# Mutating a nanobody against a bacterial DUF2185 protein

The starting design is a nanobody modelled against a bacterial DUF2185 domain-containing protein, with CDR3 lying across the target's strands and CDR2 beside an acidic loop. All structures and outcomes here are computed predictions, not measurements.

Target sequence: MQPIDENPNKAVLTTRYVIKNNSPVVCVIYDEDGDWQFLGIEEIDESDAVVLSMKEMIKHDGTLCNIPELECGQSAVRENIHSPWRIE

Starting nanobody: EVQLLESGGGLVQPGGSLRLSCAASGFLLSSHATSWVRQAPGKGPEWVSGITGRKGRIYYARSVKGRFTISRDNSKNTLYLQMNSLRAEDTAVYYCARSYILEYRGKLIVVTLYRGQGTLVTVSS

Predicted starting complex, target first:
């Protein structure tokens, strides 16, 4: 599954640092339930979490379209916004 | 339409037990993480326990571990919380919630998407 192939209205998790501060997304988790998390480098807790649609998430960071195909339980990581994604 | 209907709350003495139920509709418990969240009078919400959808991984807040047991019946799409050894500080409105459960850098982060109306548990002599 890639973010662009997901239901654009599906709720996804990110952080206030990514959305408010434009921190680059460097870790994308496609969890065992098929839910998505888009994380920057920052340490977070529950108060930093932001929920939005997949459509809005991709609109915020168009480089998420380049994430390789993920199976449930996999993550994609990169060093910075200009680095290639790798599956973990 | 997502609905979560909690039941089973009531008045119980310290040391007693209650079992809460949550009938879910509009989504499958077998495919989505769900949680119990409680809110004591004058306090913010406190996550109590959660279970992931497909793998059924179970998590507890430290304050309830060993006393509470989360379970579900996927054929009835119903979530349960067995509460034993109840204490006065367990007094709260208990909500069933569809949630995200994320393990990240040794932390458990739980985010509520939807919750029901709640069921009141009062632990009092």

Numbering is sequential along each chain, not by an antibody scheme. In CDR2, the backbones of Gly53 and Arg54 hydrogen-bond to target Asp33, while Lys55 and Arg57 meet target Glu32. In CDR3, Tyr100, Tyr104, Val111 and Leu113 cover hydrophobic target residues including Leu13, Leu39 and Val51. Binder Arg105, Lys107 and Ile109 follow the largely acidic target stretch from Ile41 to Glu46.

## Round 1: S31K+V110Y

S31K+V110Y performs about level with the starting design in silico and is not kept. The pose changes, but both positions stay peripheral. CDR1 residue 31 trades a faint contact with target Asp33 for one with Glu43, and CDR3 residue 110 grazes target Ile29 instead of Glu46.

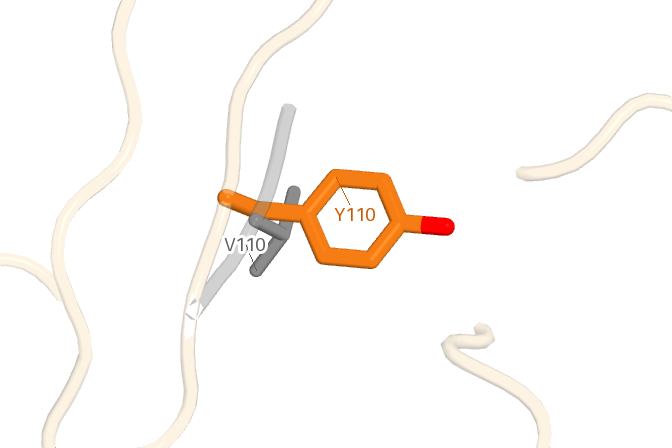
V110Y with the old binder laid onto the new pose; old side chains are gray, new ones orange and target residues blue, though none is close enough to draw here. In every panel, a dashed line is a polar contact in that particular model; the description keeps to bonds found in a majority of the models.

## Round 2: E103P

E103P, in CDR3, underperforms the starting design by a wide margin in silico. Glu103 has no stable target contact, yet the proline variant cannot be placed reliably. Proline restricts the backbone, so it may distort the loop that presents the neighboring contact residues.

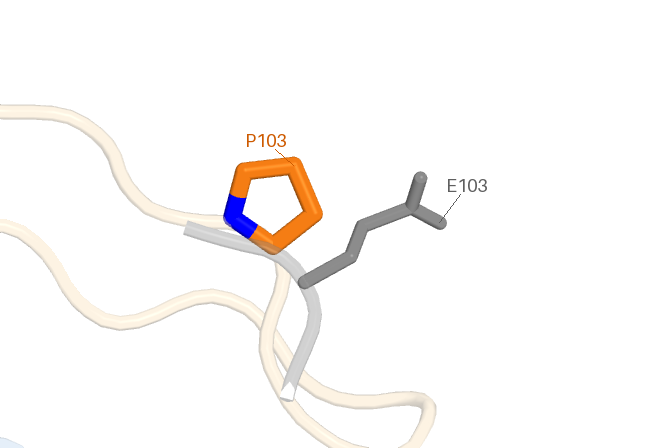
E103P, with no target residue near enough to draw.

## Round 3: Y104N+V111P

With Y104N+V111P, the nanobody severely underperforms the starting design in silico. Binder Tyr104 normally rests on target Ile29 and Leu39, and Val111 on target Leu13 and Ala49. The variant has no dependable pose. Lost hydrophobic cover or a constrained CDR3 backbone could be responsible, and the effects cannot be separated.

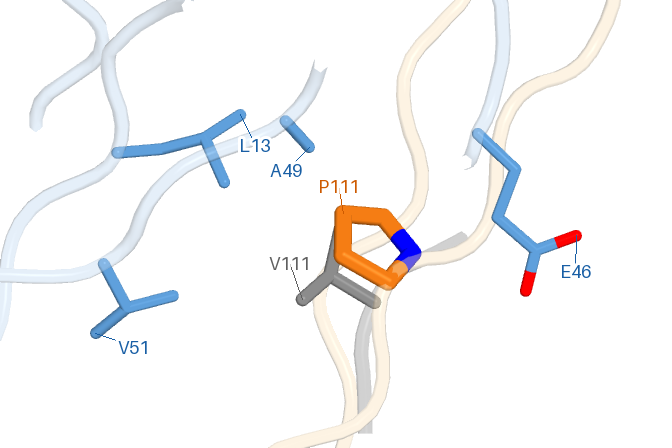
V111P with target Leu13, Glu46, Ala49 and Val51.

## Round 4: Y100F

Y100F underperforms the starting design in silico. Binder Tyr100 hydrogen-bonds to the backbone of target Ala11 and lies against Leu13 and Asp35. Phenylalanine lacks the hydroxyl and, in a changed pose, meets target Leu39 instead. An aromatic ring here may need its polar tip to stay seated.

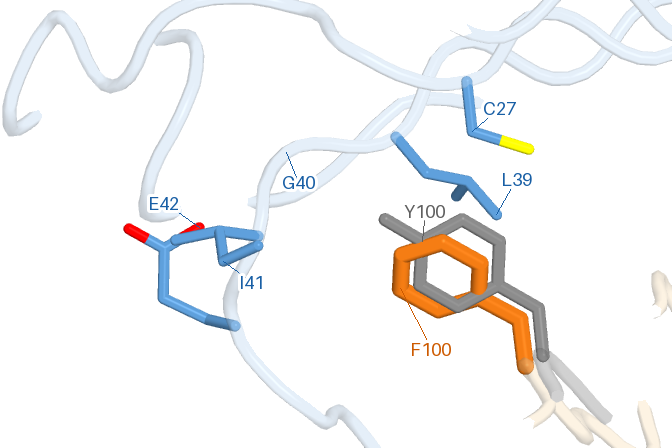
Y100F with target Cys27 and Leu39 to Glu42, the old binder laid onto the new pose.

## Round 5: L113Y

In silico, L113Y underperforms the starting design. CDR3 Leu113 sits against target Val51, whereas tyrosine finds no lasting partner. The larger, more polar ring probably fits this small hydrophobic spot less well.

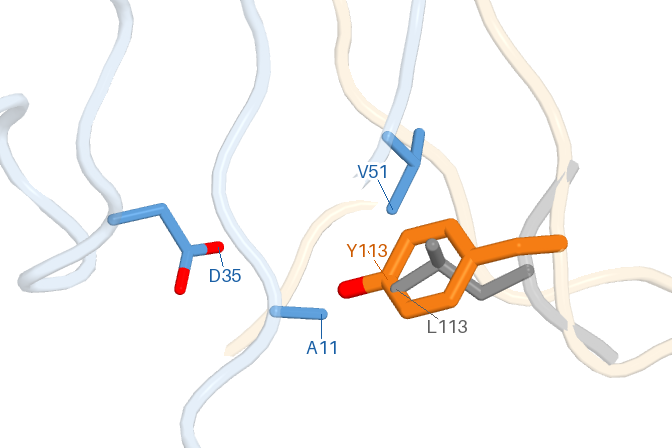
L113Y with target Ala11, Asp35 and Val51.

## Round 6: S31E+T112P

S31E+T112P outperforms the starting design in silico and becomes the best design so far. Binder residue 31 only grazes target Asp33 before and after, and residue 112 has no steady contact either way. Elsewhere, binder Leu102 settles onto target Leu39. Proline might stiffen CDR3 in a useful shape, but the mutated residues' contacts do not explain the gain.

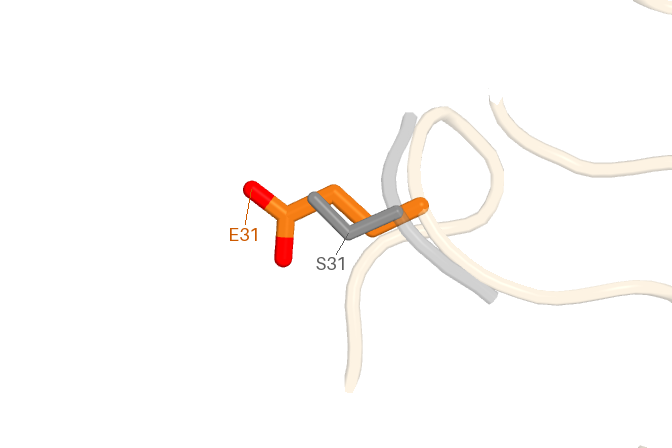
S31E, with no target residue within drawing range.

## Round 7: R105V

R105V heavily underperforms the best design so far in silico. CDR3 Arg105 lies against target Ile41 and hydrogen-bonds to its backbone, while valine merely brushes target Glu43. Binder Val110 also loses its backbone hydrogen bond to target Glu46, and Val111 leaves target Ala49. A long hydrogen-bond donor at 105 seems to help hold this stretch down.

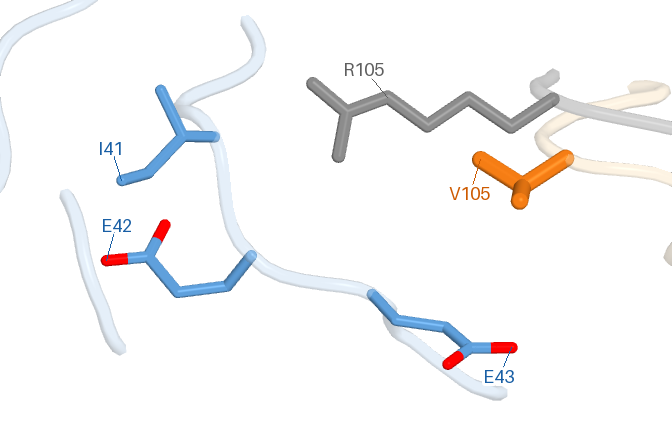
R105V with target Ile41, Glu42 and Glu43.

## Round 8: R54K+K107D

The R54K+K107D variant underperforms the best design so far in silico. CDR2 Lys54 preserves arginine's contacts with target Asp33. In CDR3, Asp107 loses lysine's hydrogen bond to the target Ile44 backbone, and Arg105 loses its bond to target Ile41. A negative charge beside this acidic loop is the likelier cause, though K107D is not tested alone.

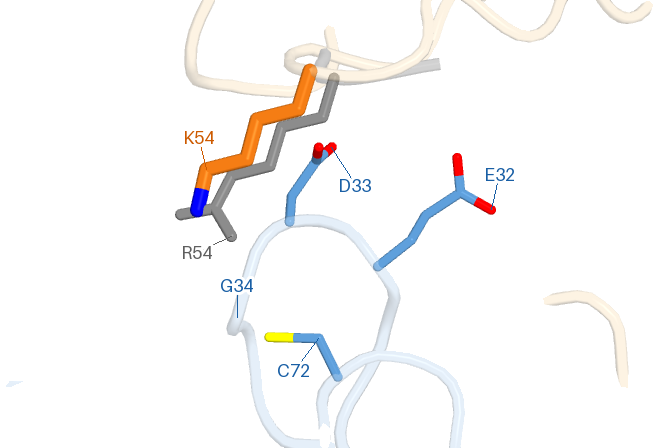
R54K with target Glu32, Asp33, Gly34 and Cys72.

## Round 9: A33H

A33H, in CDR1, underperforms the best design so far in silico, and the gap is large. Alanine hardly reaches target Asp33, whereas histidine presses against it and hydrogen-bonds to target Asp35. Despite further new contacts, binder Gly53, Leu102 and Arg105 lose interactions with target Asp33, Leu39 and Ile41, respectively. The added bulk may nudge both CDR2 and CDR3 out of place.

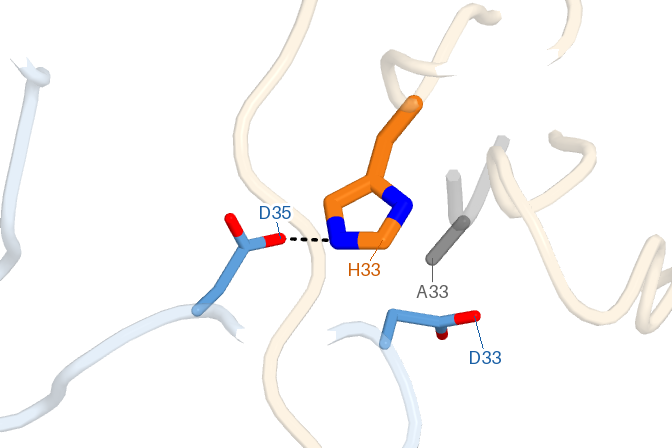
A33H with target Asp33 and Asp35.

## Round 10: H32Y

With H32Y, the nanobody underperforms the best design so far in silico. Both rings at this CDR1 position only skim target Asp33 and Asp35, and binder Arg98 gains a salt bridge to that Asp35. These contacts leave the decline unexplained.

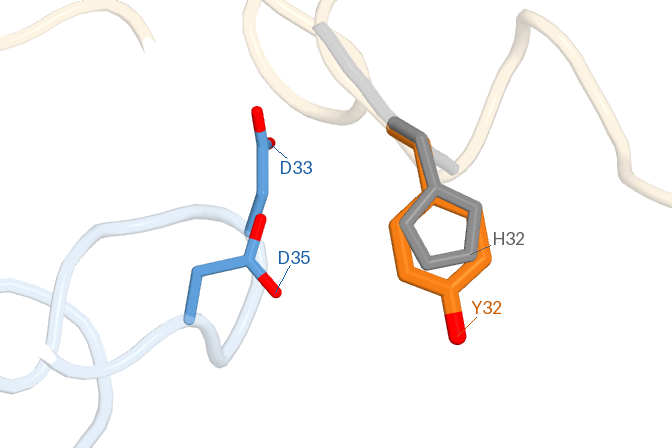
H32Y with target Asp33 and Asp35.

## Round 11: R105V+I109R

R105V+I109R greatly underperforms the best design so far in silico. Valine again gives up the hydrogen bond to target Ile41. Binder Ile109 lies along target Ile44 to Glu46, but in a changed pose Arg109 reaches target Ile29, forms a salt bridge with Asp31 and hydrogen-bonds to Gln37. These contacts do not rescue R105V, which is already very costly alone.

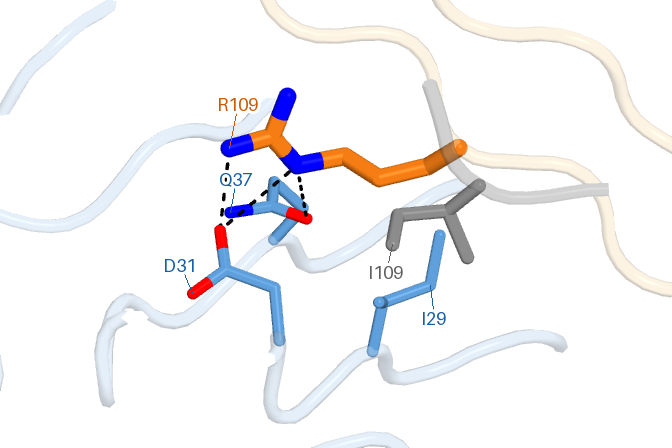
I109R with target Ile29, Asp31 and Gln37, the old binder laid onto the new pose.

## Round 12: A33H+G53K

In silico, A33H+G53K underperforms the best design so far by a large margin. Binder His33 again hydrogen-bonds to target Asp35. CDR2 Lys53 forms a salt bridge with the same aspartate, but sits near the like-charged target Lys10 and lacks glycine's backbone bond to target Asp33. Binder Arg54 and Tyr100 lose their hydrogen bonds to target Asp33 and Ala11. As with A33H alone, crowding may outweigh the new contacts.

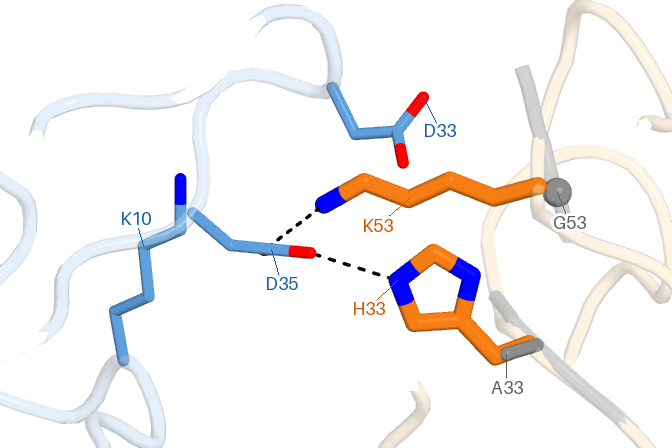
A33H+G53K with target Lys10, Asp33 and Asp35, the old binder laid onto the new pose.

## Round 13: Y104L

Y104L sharply underperforms the best design so far in silico. In that design, binder Tyr104 spans target Cys27 and Leu39. Leucine reaches only Leu39, and neighboring binder Arg105 loses its bond to target Ile41. Hydrophobicity alone appears insufficient, and the broad ring may also help position the arginine.

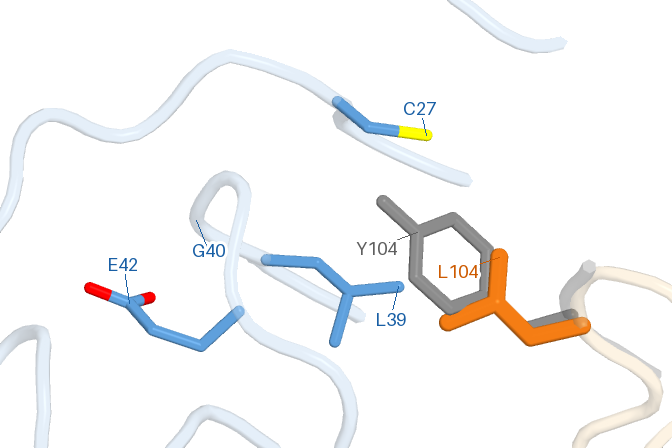
Y104L with target Cys27, Leu39, Gly40 and Glu42.

## Round 14: E31S+K55R

E31S+K55R roughly matches the best design so far in silico and is not carried forward. Binder residue 31 still only brushes target Asp33. CDR2 Arg55 keeps lysine's contact with target Glu32 and adds a hydrogen bond from its own backbone. Other polar contacts appear, including binder Arg98 with target Asp35, without net benefit. Glu31 thus looks dispensable, unless Arg55 offsets its loss.

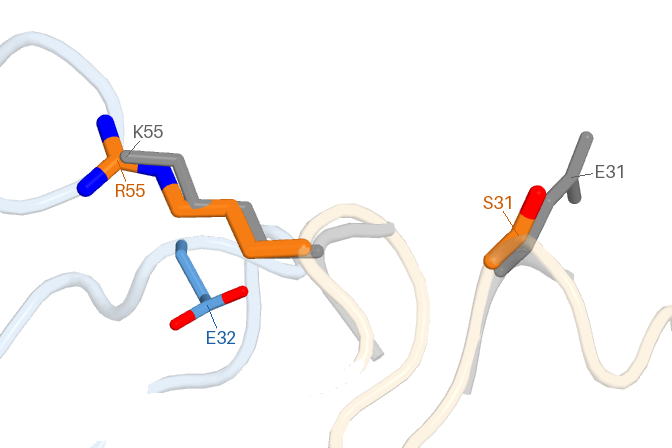
E31S+K55R with target Glu32.

## Round 15: Y100G+L102Q

The pair Y100G+L102Q drastically underperforms the best design so far in silico. Binder Tyr100 covers target Val12, Leu13 and Asp35, and Leu102 covers target Leu39. With glycine and glutamine, no reliable pose emerges. Stripping nonpolar surface while loosening CDR3 is a plausible cause, but neither mutation is isolated.

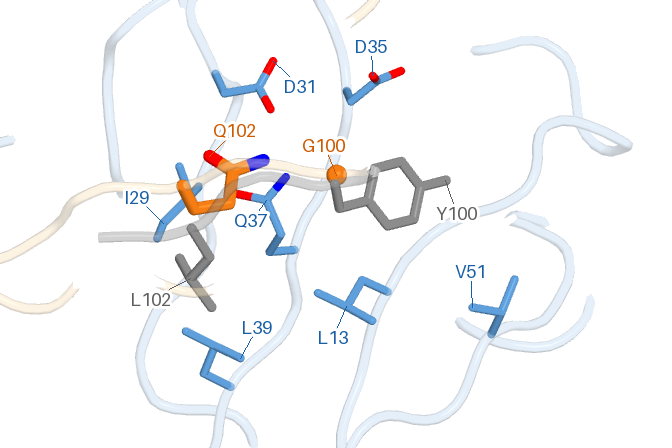
Y100G+L102Q laid onto the earlier design's pose, with target residues including Leu13, Asp35 and Leu39.

## Round 16: H32K

H32K outperforms the best design so far in silico and is kept alongside S31E+T112P. Where histidine scarcely reaches the target, binder Lys32 forms a salt bridge with target Asp35 and hydrogen-bonds to the Asp33 backbone. A flexible cation seems to suit this acidic patch despite nearby target Lys10. Binder Trp47 and Arg98 also gain bonds to target Glu46 and Asp35, but both appear in round 14 without an improvement.

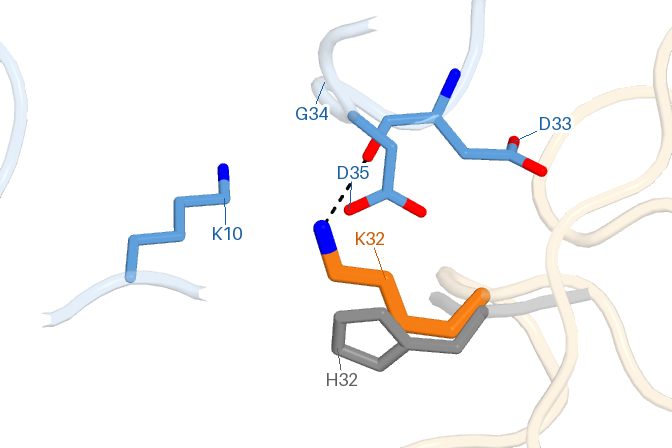
H32K with target Lys10, Asp33, Gly34 and Asp35.

## Round 17: Y100I+I109L

Adding Y100I+I109L gives a design that outperforms the best design so far in silico, and both mutations are kept. Binder Ile100 gives up tyrosine's hydrogen bond to target Ala11 and its contact with Val12, retains Leu13 and Asp35, and adds Gln37. Binder Leu109 follows target Ile44 to Glu46 as isoleucine does. Binder Tyr114 now meets target Ala11, while Leu102 leaves target Leu39. A branched aliphatic residue at 100 may fit without a polar anchor, although either mutation could supply the gain.

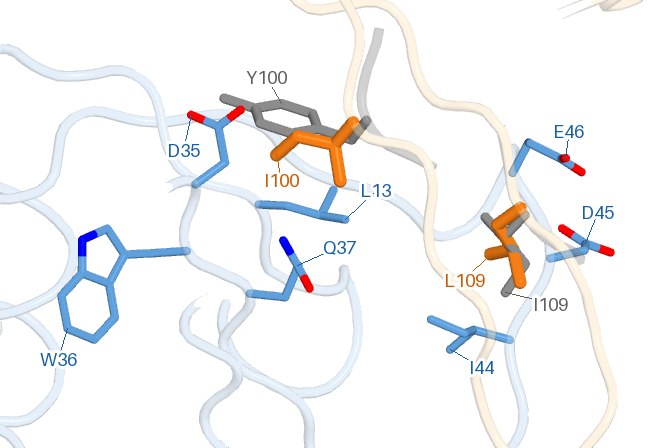
Y100I+I109L with target Leu13, Asp35 to Gln37 and Ile44 to Glu46.

## S31E+H32K+Y100I+I109L+T112P

The overall best design combines these mutations. It far outperforms the starting design in silico, and its interface is predicted with confidence.

Final nanobody: EVQLLESGGGLVQPGGSLRLSCAASGFLLSEKATSWVRQAPGKGPEWVSGITGRKGRIYYARSVKGRFTISRDNSKNTLYLQMNSLRAEDTAVYYCARSIILEYRGKLLVVPLYRGQGTLVTVSS

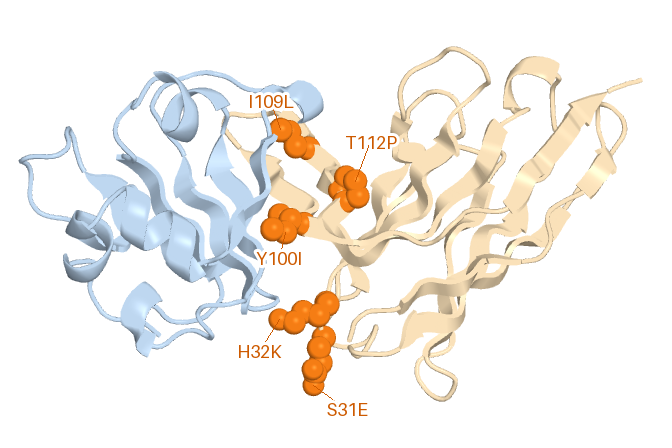
The whole final complex, with the target pale blue, the binder pale orange and side chains that differ from the start as orange spheres.

## What this target wants from a binder

The predictions favor a CDR3 that covers the target's hydrophobic strand residues: a broad ring at 104 over target Leu39, and aliphatic side chains at 111 and 113 over target Leu13, Ala49 and Val51. They also favor isoleucine at 100, against target Leu13, when paired with leucine at 109.

At the acidic edges, they favor long, positively charged hydrogen-bond donors. Binder Arg105 and Lys107 reach the target backbone at Ile41 and Ile44, and binder Lys32 pairs with target Asp35. Small residues at binder positions 33 and 53 appear to preserve the CDR2 backbone bonds to target Asp33.

The predictions disfavor bulk at binder position 33, tyrosine at 32 or 113, phenylalanine at 100, smaller side chains at 104 or 105, and probably an acid at 107. Proline is accommodated at 112 but disfavored at 103 and possibly 111. New polar contacts tend not to improve predicted binding when they displace the existing CDR2 and CDR3 anchors.